# Designing a minibinder against a Variovorax OB-fold protein

Picture a phenylalanine on a β-strand, its ring available for packing and its backbone free to pair with another strand. It sits in our target, a ChsH2 C-terminal OB-fold domain-containing protein from an unclassified Variovorax.

Here is the target: MTPHSSYTPEFLRFVAARSLRYACCSVCGRVLSFAQRLCSQHPRAALEWLPASGKARLHSFAVYRIAYGPALTPPYAVAVVELEEGPRLTSALTGPDSLHPRIGSALTARFEPSGRLVFSAGSDAAMLNPPSHSD

And here is our 80-residue starting binder: QSAEELFALIEEAFKRLAKRFGIRREDIIAEMYDADKDMAMVAFKNGLYIVARGNDVYYRKAGSQKELRPIPRSFFPELQ

Co-folded model of the target and the binder:
């Protein structure tokens, strides 16, 4: 039922290599969702996998304050983010304000040392760098 | 309808329902916003949850088969 509600194998292979990429139709340039394996207008066309900027905006979220299983320690936030290139993906939110998400806020992709892809607000960058540089 | 407006409706409902249902802010176990449904939700330890969609607010306990119970917008005059 749900095994193909997840992302395409190509996307997952790029993520495993710590590369965030998105797919475009080589004929029409349409950006595909991460669940699409082919362009609907050009189903035989090759896809081009281009590097994403890492910039996104917060689309939807859930903040959990109780454990629903052993894999995740509350509190934590999960989000649907919209990449500036268009496609949406589900990812963890990290950083000091991640438990109080604001819809439409600017987010930046990051790979944790574990290899996990996460998104964080500009305030995460501000914690790593003084705010006077990044405003 | 923005997420901030939906959560404001939920906050007002929470203030009115807290004593009646024995819920406190520390009892919050989940907070959600679904942009595709234009819906916000707050869930509590006792199984109660409060839902705002559009200009309407509802509540029910988890697992209930009953319809959501609307809270009239006039209940929240400061948001009109």
């Amino acid at each position: 039922m749900t095994p193909h509600s997840s992302y395409t194998p190509e996307f997952l292979r790029f993520v495993a290599a710590r590369s965030l990429r998105y797919a475009c139709c080589s004929v029409c340039g349409r950006v595909l969702s991460f669940a699409q394996r082919l362009c609907s207008q050009h189903p035989r066309a090759a896809l081009e996998w281009l590097p994403a900027s890492g910039k996104a905006r917060l689309h939807s979220f859930a903040v959990y304050r109780i454990a629903y299983g052993p894999a995740l320690t509350p509190p934590y936030a999960v989000a649907v983010v919209e990449l500036e290139e268009g496609p949406r993906l589900t990812s963890a939110l990290t950083g000091p304000d991640s438990l109080h998400p604001r819809i439409g806020s600017a987010l930046t992709a990051r790979f944790e040392p574990s290899g996990r892809l996460v998104f964080s607000a500009g305030s995460d960058a501000a914690m790593l760098n003084p705010p006077s540089h990044s405003d | 309808q923005s997420a901030e407006e939906l959560f404001a409706l939920i906050e007002e409902a929470f203030k009115r329902l807290a004593k009646r249902f024995g819920i406190r802010r520390e009892d919050i176990i989940a907070e959600m916003y679904d942009a595709d449904k234009d819906m916000a939700m707050v869930a509590f330890k006792n199984g109660l949850y409060i839902v705002a969609r559009g200009n309407d607010v509802y509540y029910r306990k988890a697992g209930s088969q009953k319809e959501l119970r609307p809270i009239p917008r006039s209940f929240f005059p400061e948001l009109q």

All structures and outcomes here are model predictions, and experiments might tell a different story.

That phenylalanine is target F61. The binder's first strand lies alongside it, with positions 29, 31 and 33 making backbone hydrogen bonds to target R65, V63 and F61. The binder's first helix and the loop after that strand add further contacts. We compare each design with the current lead, beginning with this one.

## E to L at position 31, Y to V at position 33

Predicted affinity falls sharply. Both strand positions keep their backbone bonds, but the pose shifts. Leucine trades a salt bridge with target R65 for packing on V63, while valine still meets target F61 and I103, probably covering them less fully than tyrosine. Either change could be responsible.

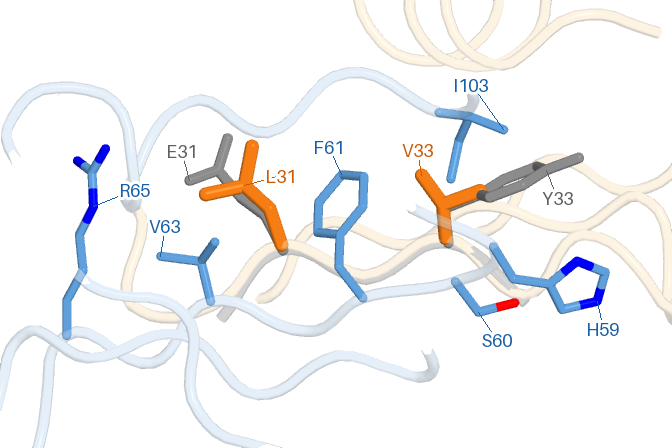
Y to V at position 33 and E to L at position 31 near target F61, V63, R65 and I103, with old side chains gray, new ones orange and target residues blue. Dashes in these pictures mark polar contacts in a single prediction; the description keeps to bonds found in a majority of the models.

## A to L at position 30, Y to K at position 33

Predicted binding is much weaker, and no reliable pose emerges. Leucine adds bulk where alanine rests against target Y64, and lysine brings charge to the hydrophobic pair F61 and I103. Either might be a poor fit.

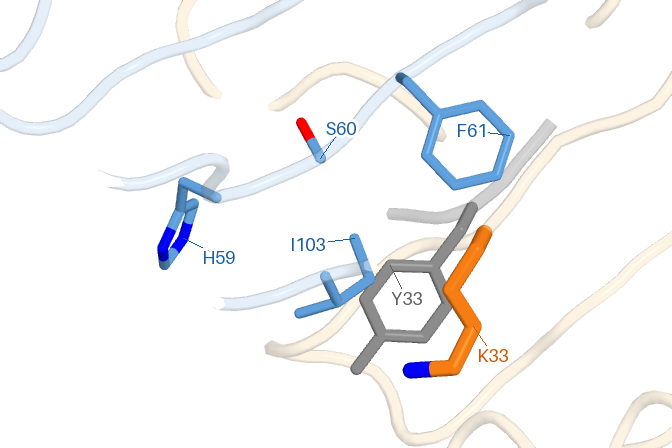
Y to K at position 33, with target F61 and I103.

## E to R at position 4, F to W at position 7, I to F at position 29, A to L at position 35

The modelled interface deteriorates badly, leaving the binder's placement uncertain. In the lead, position 4 only grazes target R102, but positions 7, 29 and 35 pack against F61, I66 and H59. Enlarging all three may crowd the site.

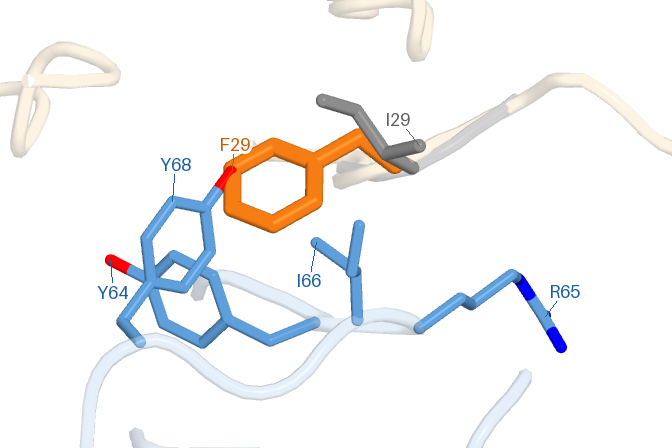
I to F at position 29, overlaid on the earlier pose, with target R65 and I66.

## I to V at position 29, P to A at position 70

Predicted affinity holds steady, so we keep our lead. Valine, β-branched like isoleucine, preserves the backbone bond to target R65 and the packing on I66. Position 70, in the second helix, stays clear of the target. Binder D36 loses its hydrogen bond to target H59 without apparent cost.

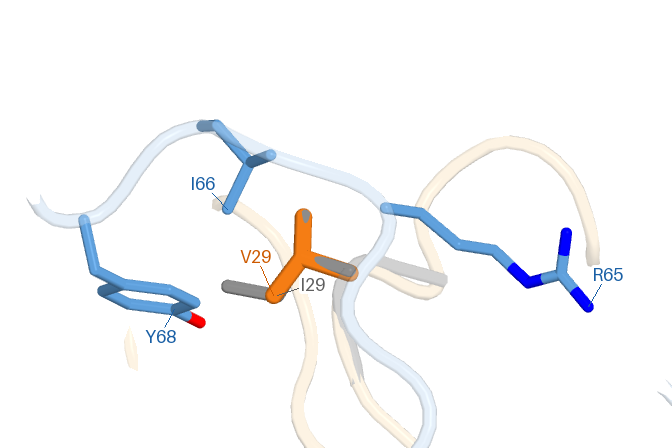
I to V at position 29, with target R65, I66 and Y68.

## F to H at position 7, I to M at position 29

This pair is expected to hurt considerably. Methionine maintains the contacts with target R65 and I66, but histidine no longer reaches from the first helix to target F61. That suggests a smaller, more polar ring is a poor substitute here.

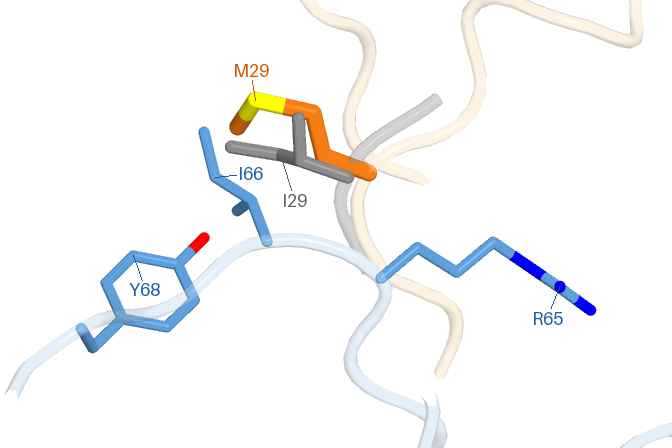
I to M at position 29, with target R65 and I66.

## I to V at position 29, D to P at position 36

Predicted binding is weaker. Valine again keeps its contacts, so suspicion falls on the loop. Proline gives up aspartate's hydrogen bond to target H59 and salt bridge with R88, and its ring may also constrain the backbone awkwardly.

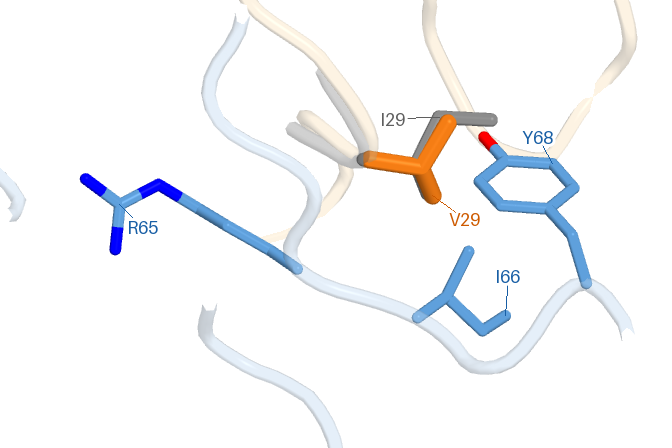
I to V at position 29, beside target R65, I66 and Y68.

## F to Y at position 7, I to F at position 28, E to Q at position 31, A to V at position 35

Predicted affinity drops steeply, with no trustworthy pose to inspect. These changes add a hydroxyl beside target F61, remove the charge paired with R65, and add bulk near R65 and H59. We cannot separate their effects.

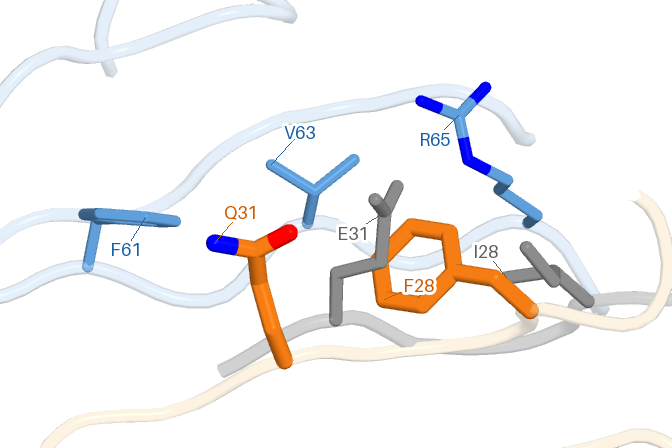
E to Q at position 31 and I to F at position 28, with target V63 and R65.

## M to W at position 32, D to W at position 36

The modelled interface deteriorates. Position 32 keeps target A62 but loses Y64, and position 36 exchanges its polar contacts for packing on target V80. The binder shifts, perhaps to accommodate the large rings, and new contacts with target S60 and Y68 do not compensate.

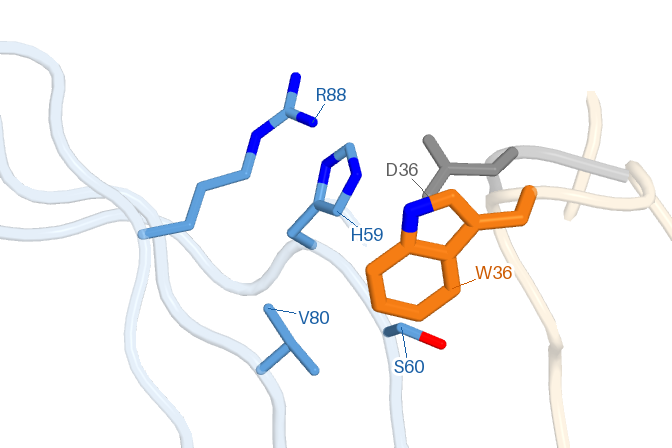
D to W at position 36, with target H59, V80 and R88.

## Y to S at position 33, D to H at position 34

Predicted binding weakens greatly. Position 34 only brushes target S60, before and after. Serine still touches target F61 and I103, but offers little hydrophobic surface. Binder A30 also loses target Y64, and binder A35 its backbone bond to target S60, hinting that the strand sits less snugly.

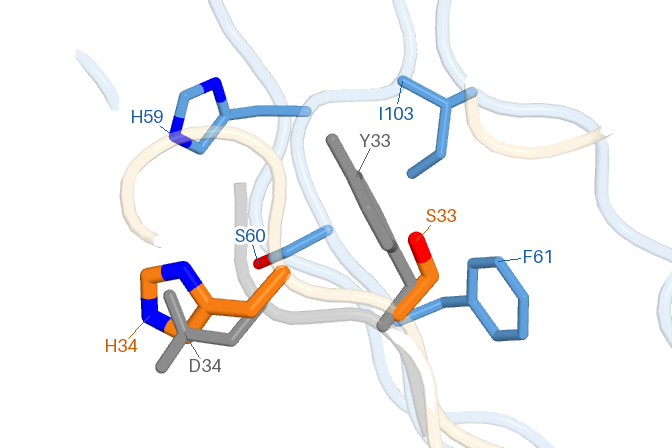
Y to S at position 33 and D to H at position 34, with target S60, F61 and I103.

## Y to L at position 33, A to E at position 35

These changes are expected to hurt badly, and the pose is unresolved. Leucine is hydrophobic but lacks tyrosine's flat ring for target F61 and I103. Glutamate, near target H59, puts a second acid beside binder D36. Either could contribute.

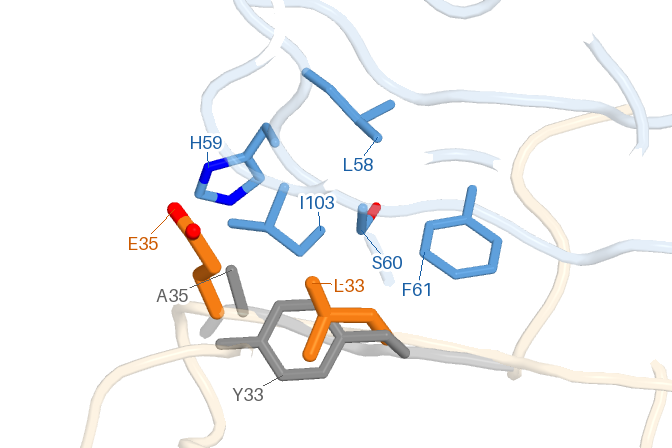
Y to L at position 33 and A to E at position 35, with target H59, F61 and I103.

## M to I at position 32, A to R at position 35

Predicted affinity rises, and both changes enter the new lead. Arginine keeps alanine's contacts with target H59 and S60, and its long side chain also reaches I103. Isoleucine, which suits strands, holds target A62 but releases Y64, which binder F76 picks up as the pose shifts. Both may contribute.

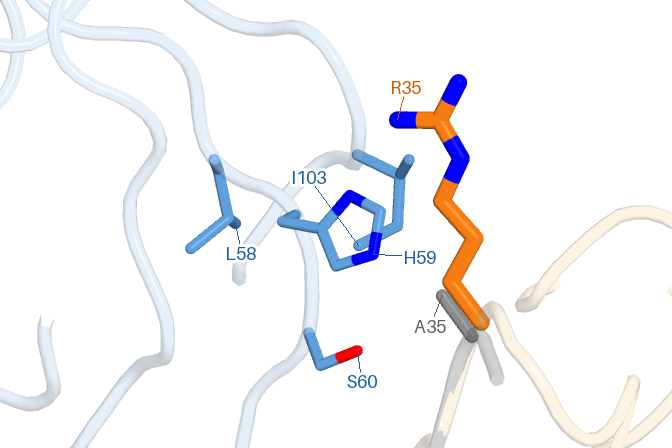
A to R at position 35, with target H59, S60 and I103.

## E to Q at position 4, R to Y at position 35, P to K at position 70, F to Y at position 75

Predicted binding is essentially unchanged, and the lead stays. Position 4 loses the salt bridge it has in the current lead with target R102, position 35 loses I103, position 70 its faint touch on Y68, and position 75 its packing on V78. In the shifted pose, new contacts from the second helix to target Y64, A67 and Y68 may offset this.

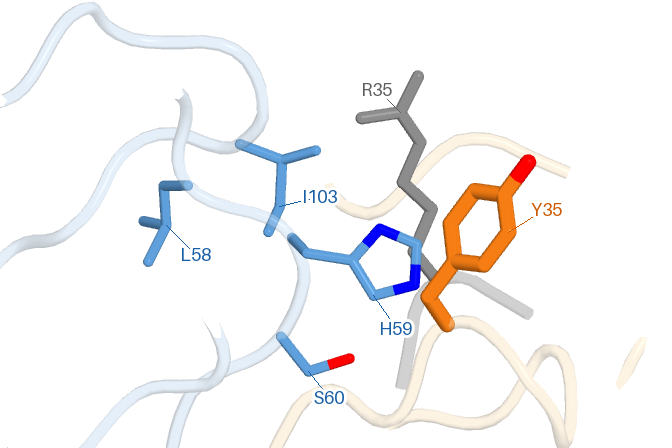
R to Y at position 35, with target H59, S60 and I103.

## I to V at position 29, P to Q at position 72

The modelled interface improves, and we carry both changes forward. Where proline makes no lasting contact, glutamine packs against target Y64 and Y68 and hydrogen-bonds to Y68. The pose shifts, and binder R69 bonds to that tyrosine's backbone. Valine keeps the same contacts and looked neutral earlier, so glutamine is the likelier cause.

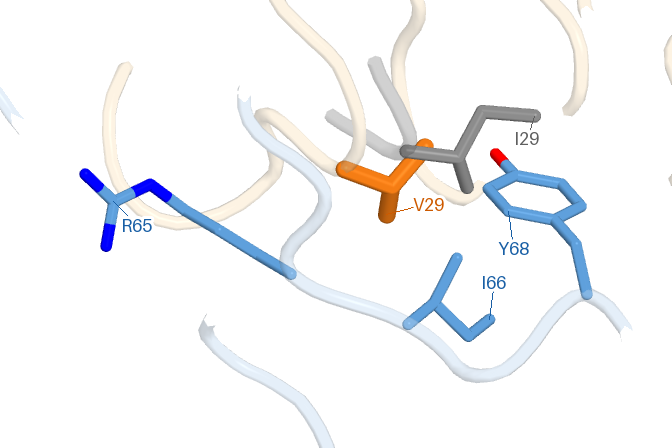
I to V at position 29, near target R65, I66 and Y68.

## A to D at position 30, P to L at position 77, E to N at position 78, Q to H at position 80

Predicted affinity stays level, and none of these is kept. Aspartate retains target Y64 and adds packing and a hydrogen bond with Y68, while binder I32 gains target Y64. In the tail, leucine finds target A62, asparagine loses P3, and histidine remains peripheral. Extra contacts need not add up to a gain.

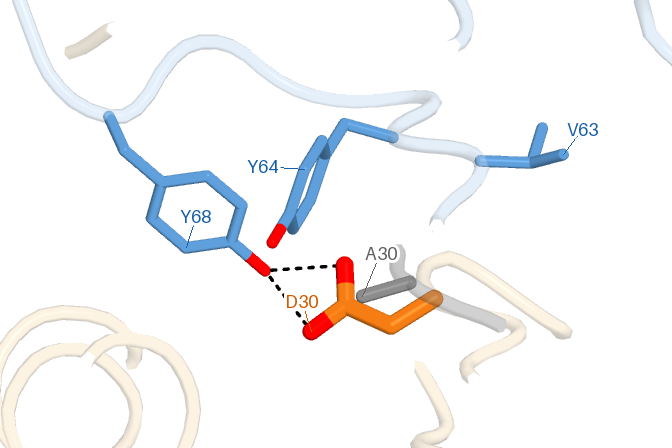
A to D at position 30, with target Y64 and Y68.

## R to M at position 69, P to T at position 77

The modelled interface is about as good as before, so the lead stands. Methionine replaces a hydrogen bond to the backbone of target Y68 with packing on that residue, apparently an even trade. Position 77 gives up only a glancing contact with target H4.

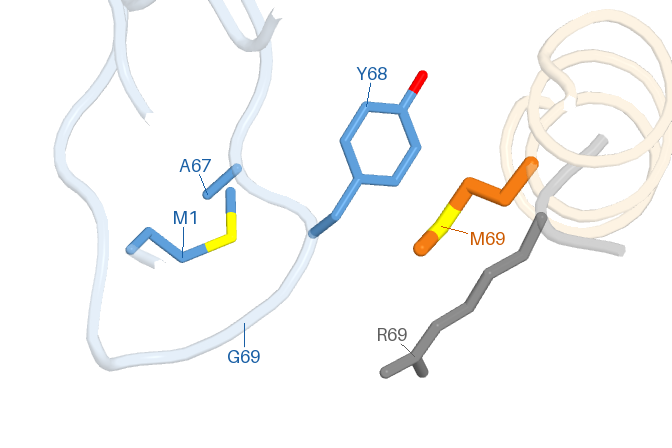
R to M at position 69, with target A67 and Y68.

## D to A at position 36, L to I at position 79

These changes are expected to make little difference, and we leave them behind. Alanine loses the bonds to target H59 and R88, and isoleucine loses leucine's packing on target L72 and V78. New contacts at positions 32 and 35 may compensate. The salt bridge looks dispensable here, so proline's earlier cost may reflect its rigidity.

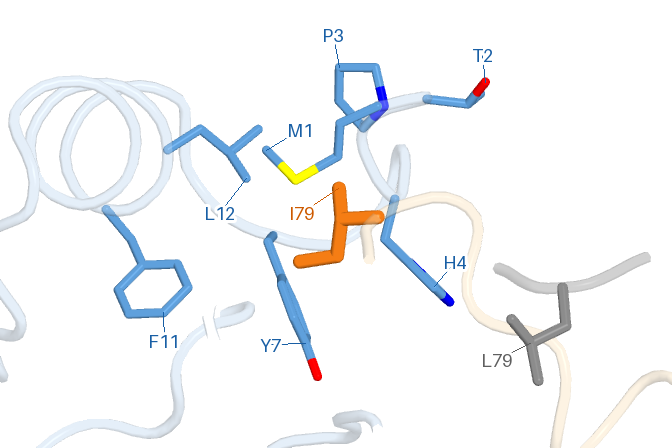
L to I at position 79, with the old binder overlaid on the new pose near target P3, H4 and Y7.

## E to T at position 31, A to P at position 62

Predicted binding holds level, and the lead is unchanged. Threonine keeps the backbone bond to target V63 without the salt bridge to R65, so that charge pair also seems optional. Binder position 62 lies in a loop off the interface. Elsewhere, position 35 gains a bond to target H59, while positions 69 and 72 lose contacts with target Y68 and Y64.

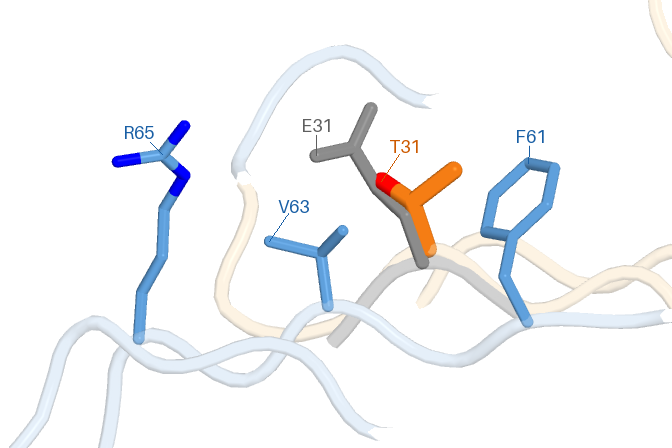
E to T at position 31, with target V63 and R65.

## I to V at position 28, A to R at position 30, Y to R at position 33, P to M at position 77

Predicted affinity falls. Positions 28 and 77 remain marginal, and the arginines keep their predecessors' contacts, but they put charge against target Y64, F61 and I103 and may repel nearby R65. Binder E31 loses its salt bridge, and the second helix loses contacts with target Y64 and Y68. No single change is isolated.

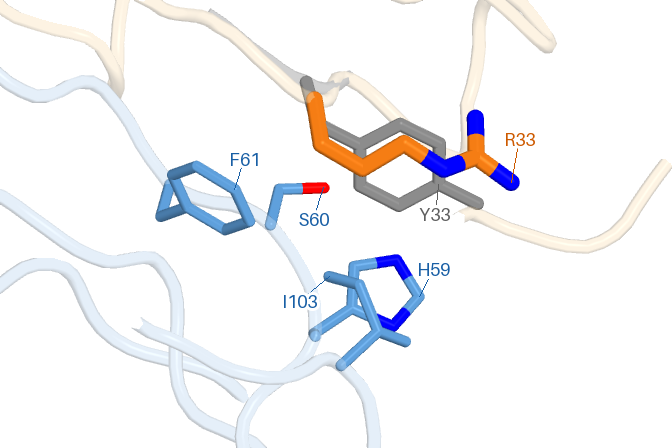
Y to R at position 33, with target F61 and I103.

## A to K at position 18, I to V at position 23, E to T at position 31, I to V at position 71

Predicted binding is stronger, and all four changes are kept. Threonine again holds target V63 and drops the salt bridge, and binder Q72 loses its packing on target Y64. The other three positions make no lasting target contact, so the contacts do not explain the gain. An effect on the binder's own fold is possible.

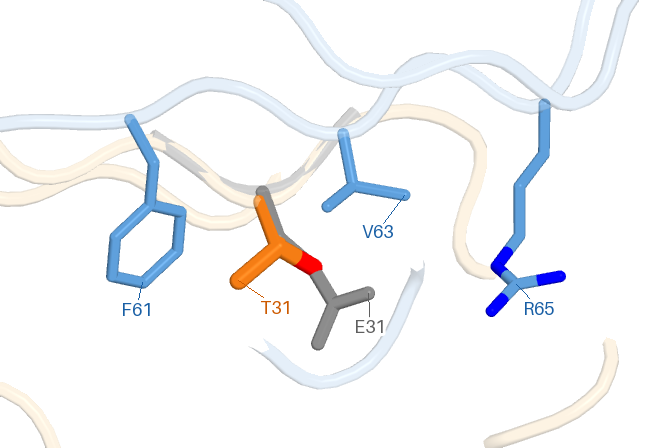
E to T at position 31, beside target F61, V63 and R65.

## What this target wants

That last design is the best overall, with a confidently modelled interface and far stronger predicted binding than the start.

Its sequence is: QSAEELFALIEEAFKRLKKRFGVRREDIVATIYDRDKDMAMVAFKNGLYIVARGNDVYYRKAGSQKELRPVQRSFFPELQ

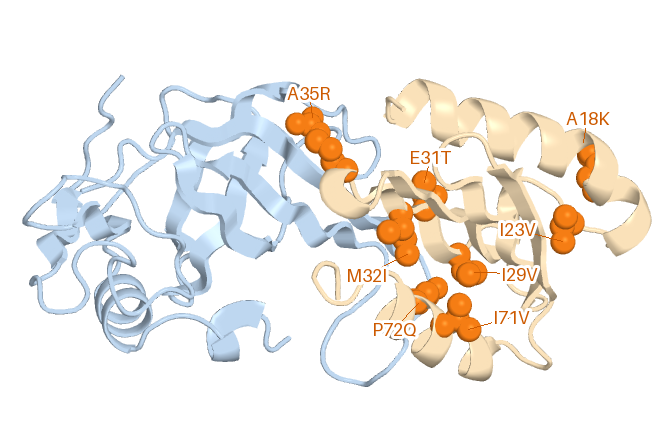
The whole final complex, with the target pale blue, the binder pale orange and side chains that differ from the start as orange spheres.

The predictions favor a strand paired through binder positions 29, 31 and 33 with target R65, V63 and F61. They favor β-branched residues along it: valine or isoleucine at 29, isoleucine at 32, and threonine as an option at 31. Around target F61, they favor phenylalanine at position 7 and tyrosine at 33. Every design replacing either fares worse, though always with other changes present.

On the flanks, they favor arginine at position 35 against target H59, and glutamine at 72, hydrogen-bonding to target Y68. The final tail also contributes contacts, with binder L79 against target F61 and V80. Neither the salt bridge from position 31 nor that from 36 appears essential.

What the predictions suggest avoiding is a large side chain at position 30, proline or tryptophan at 36, and above all the loss of aromatic packing around target F61.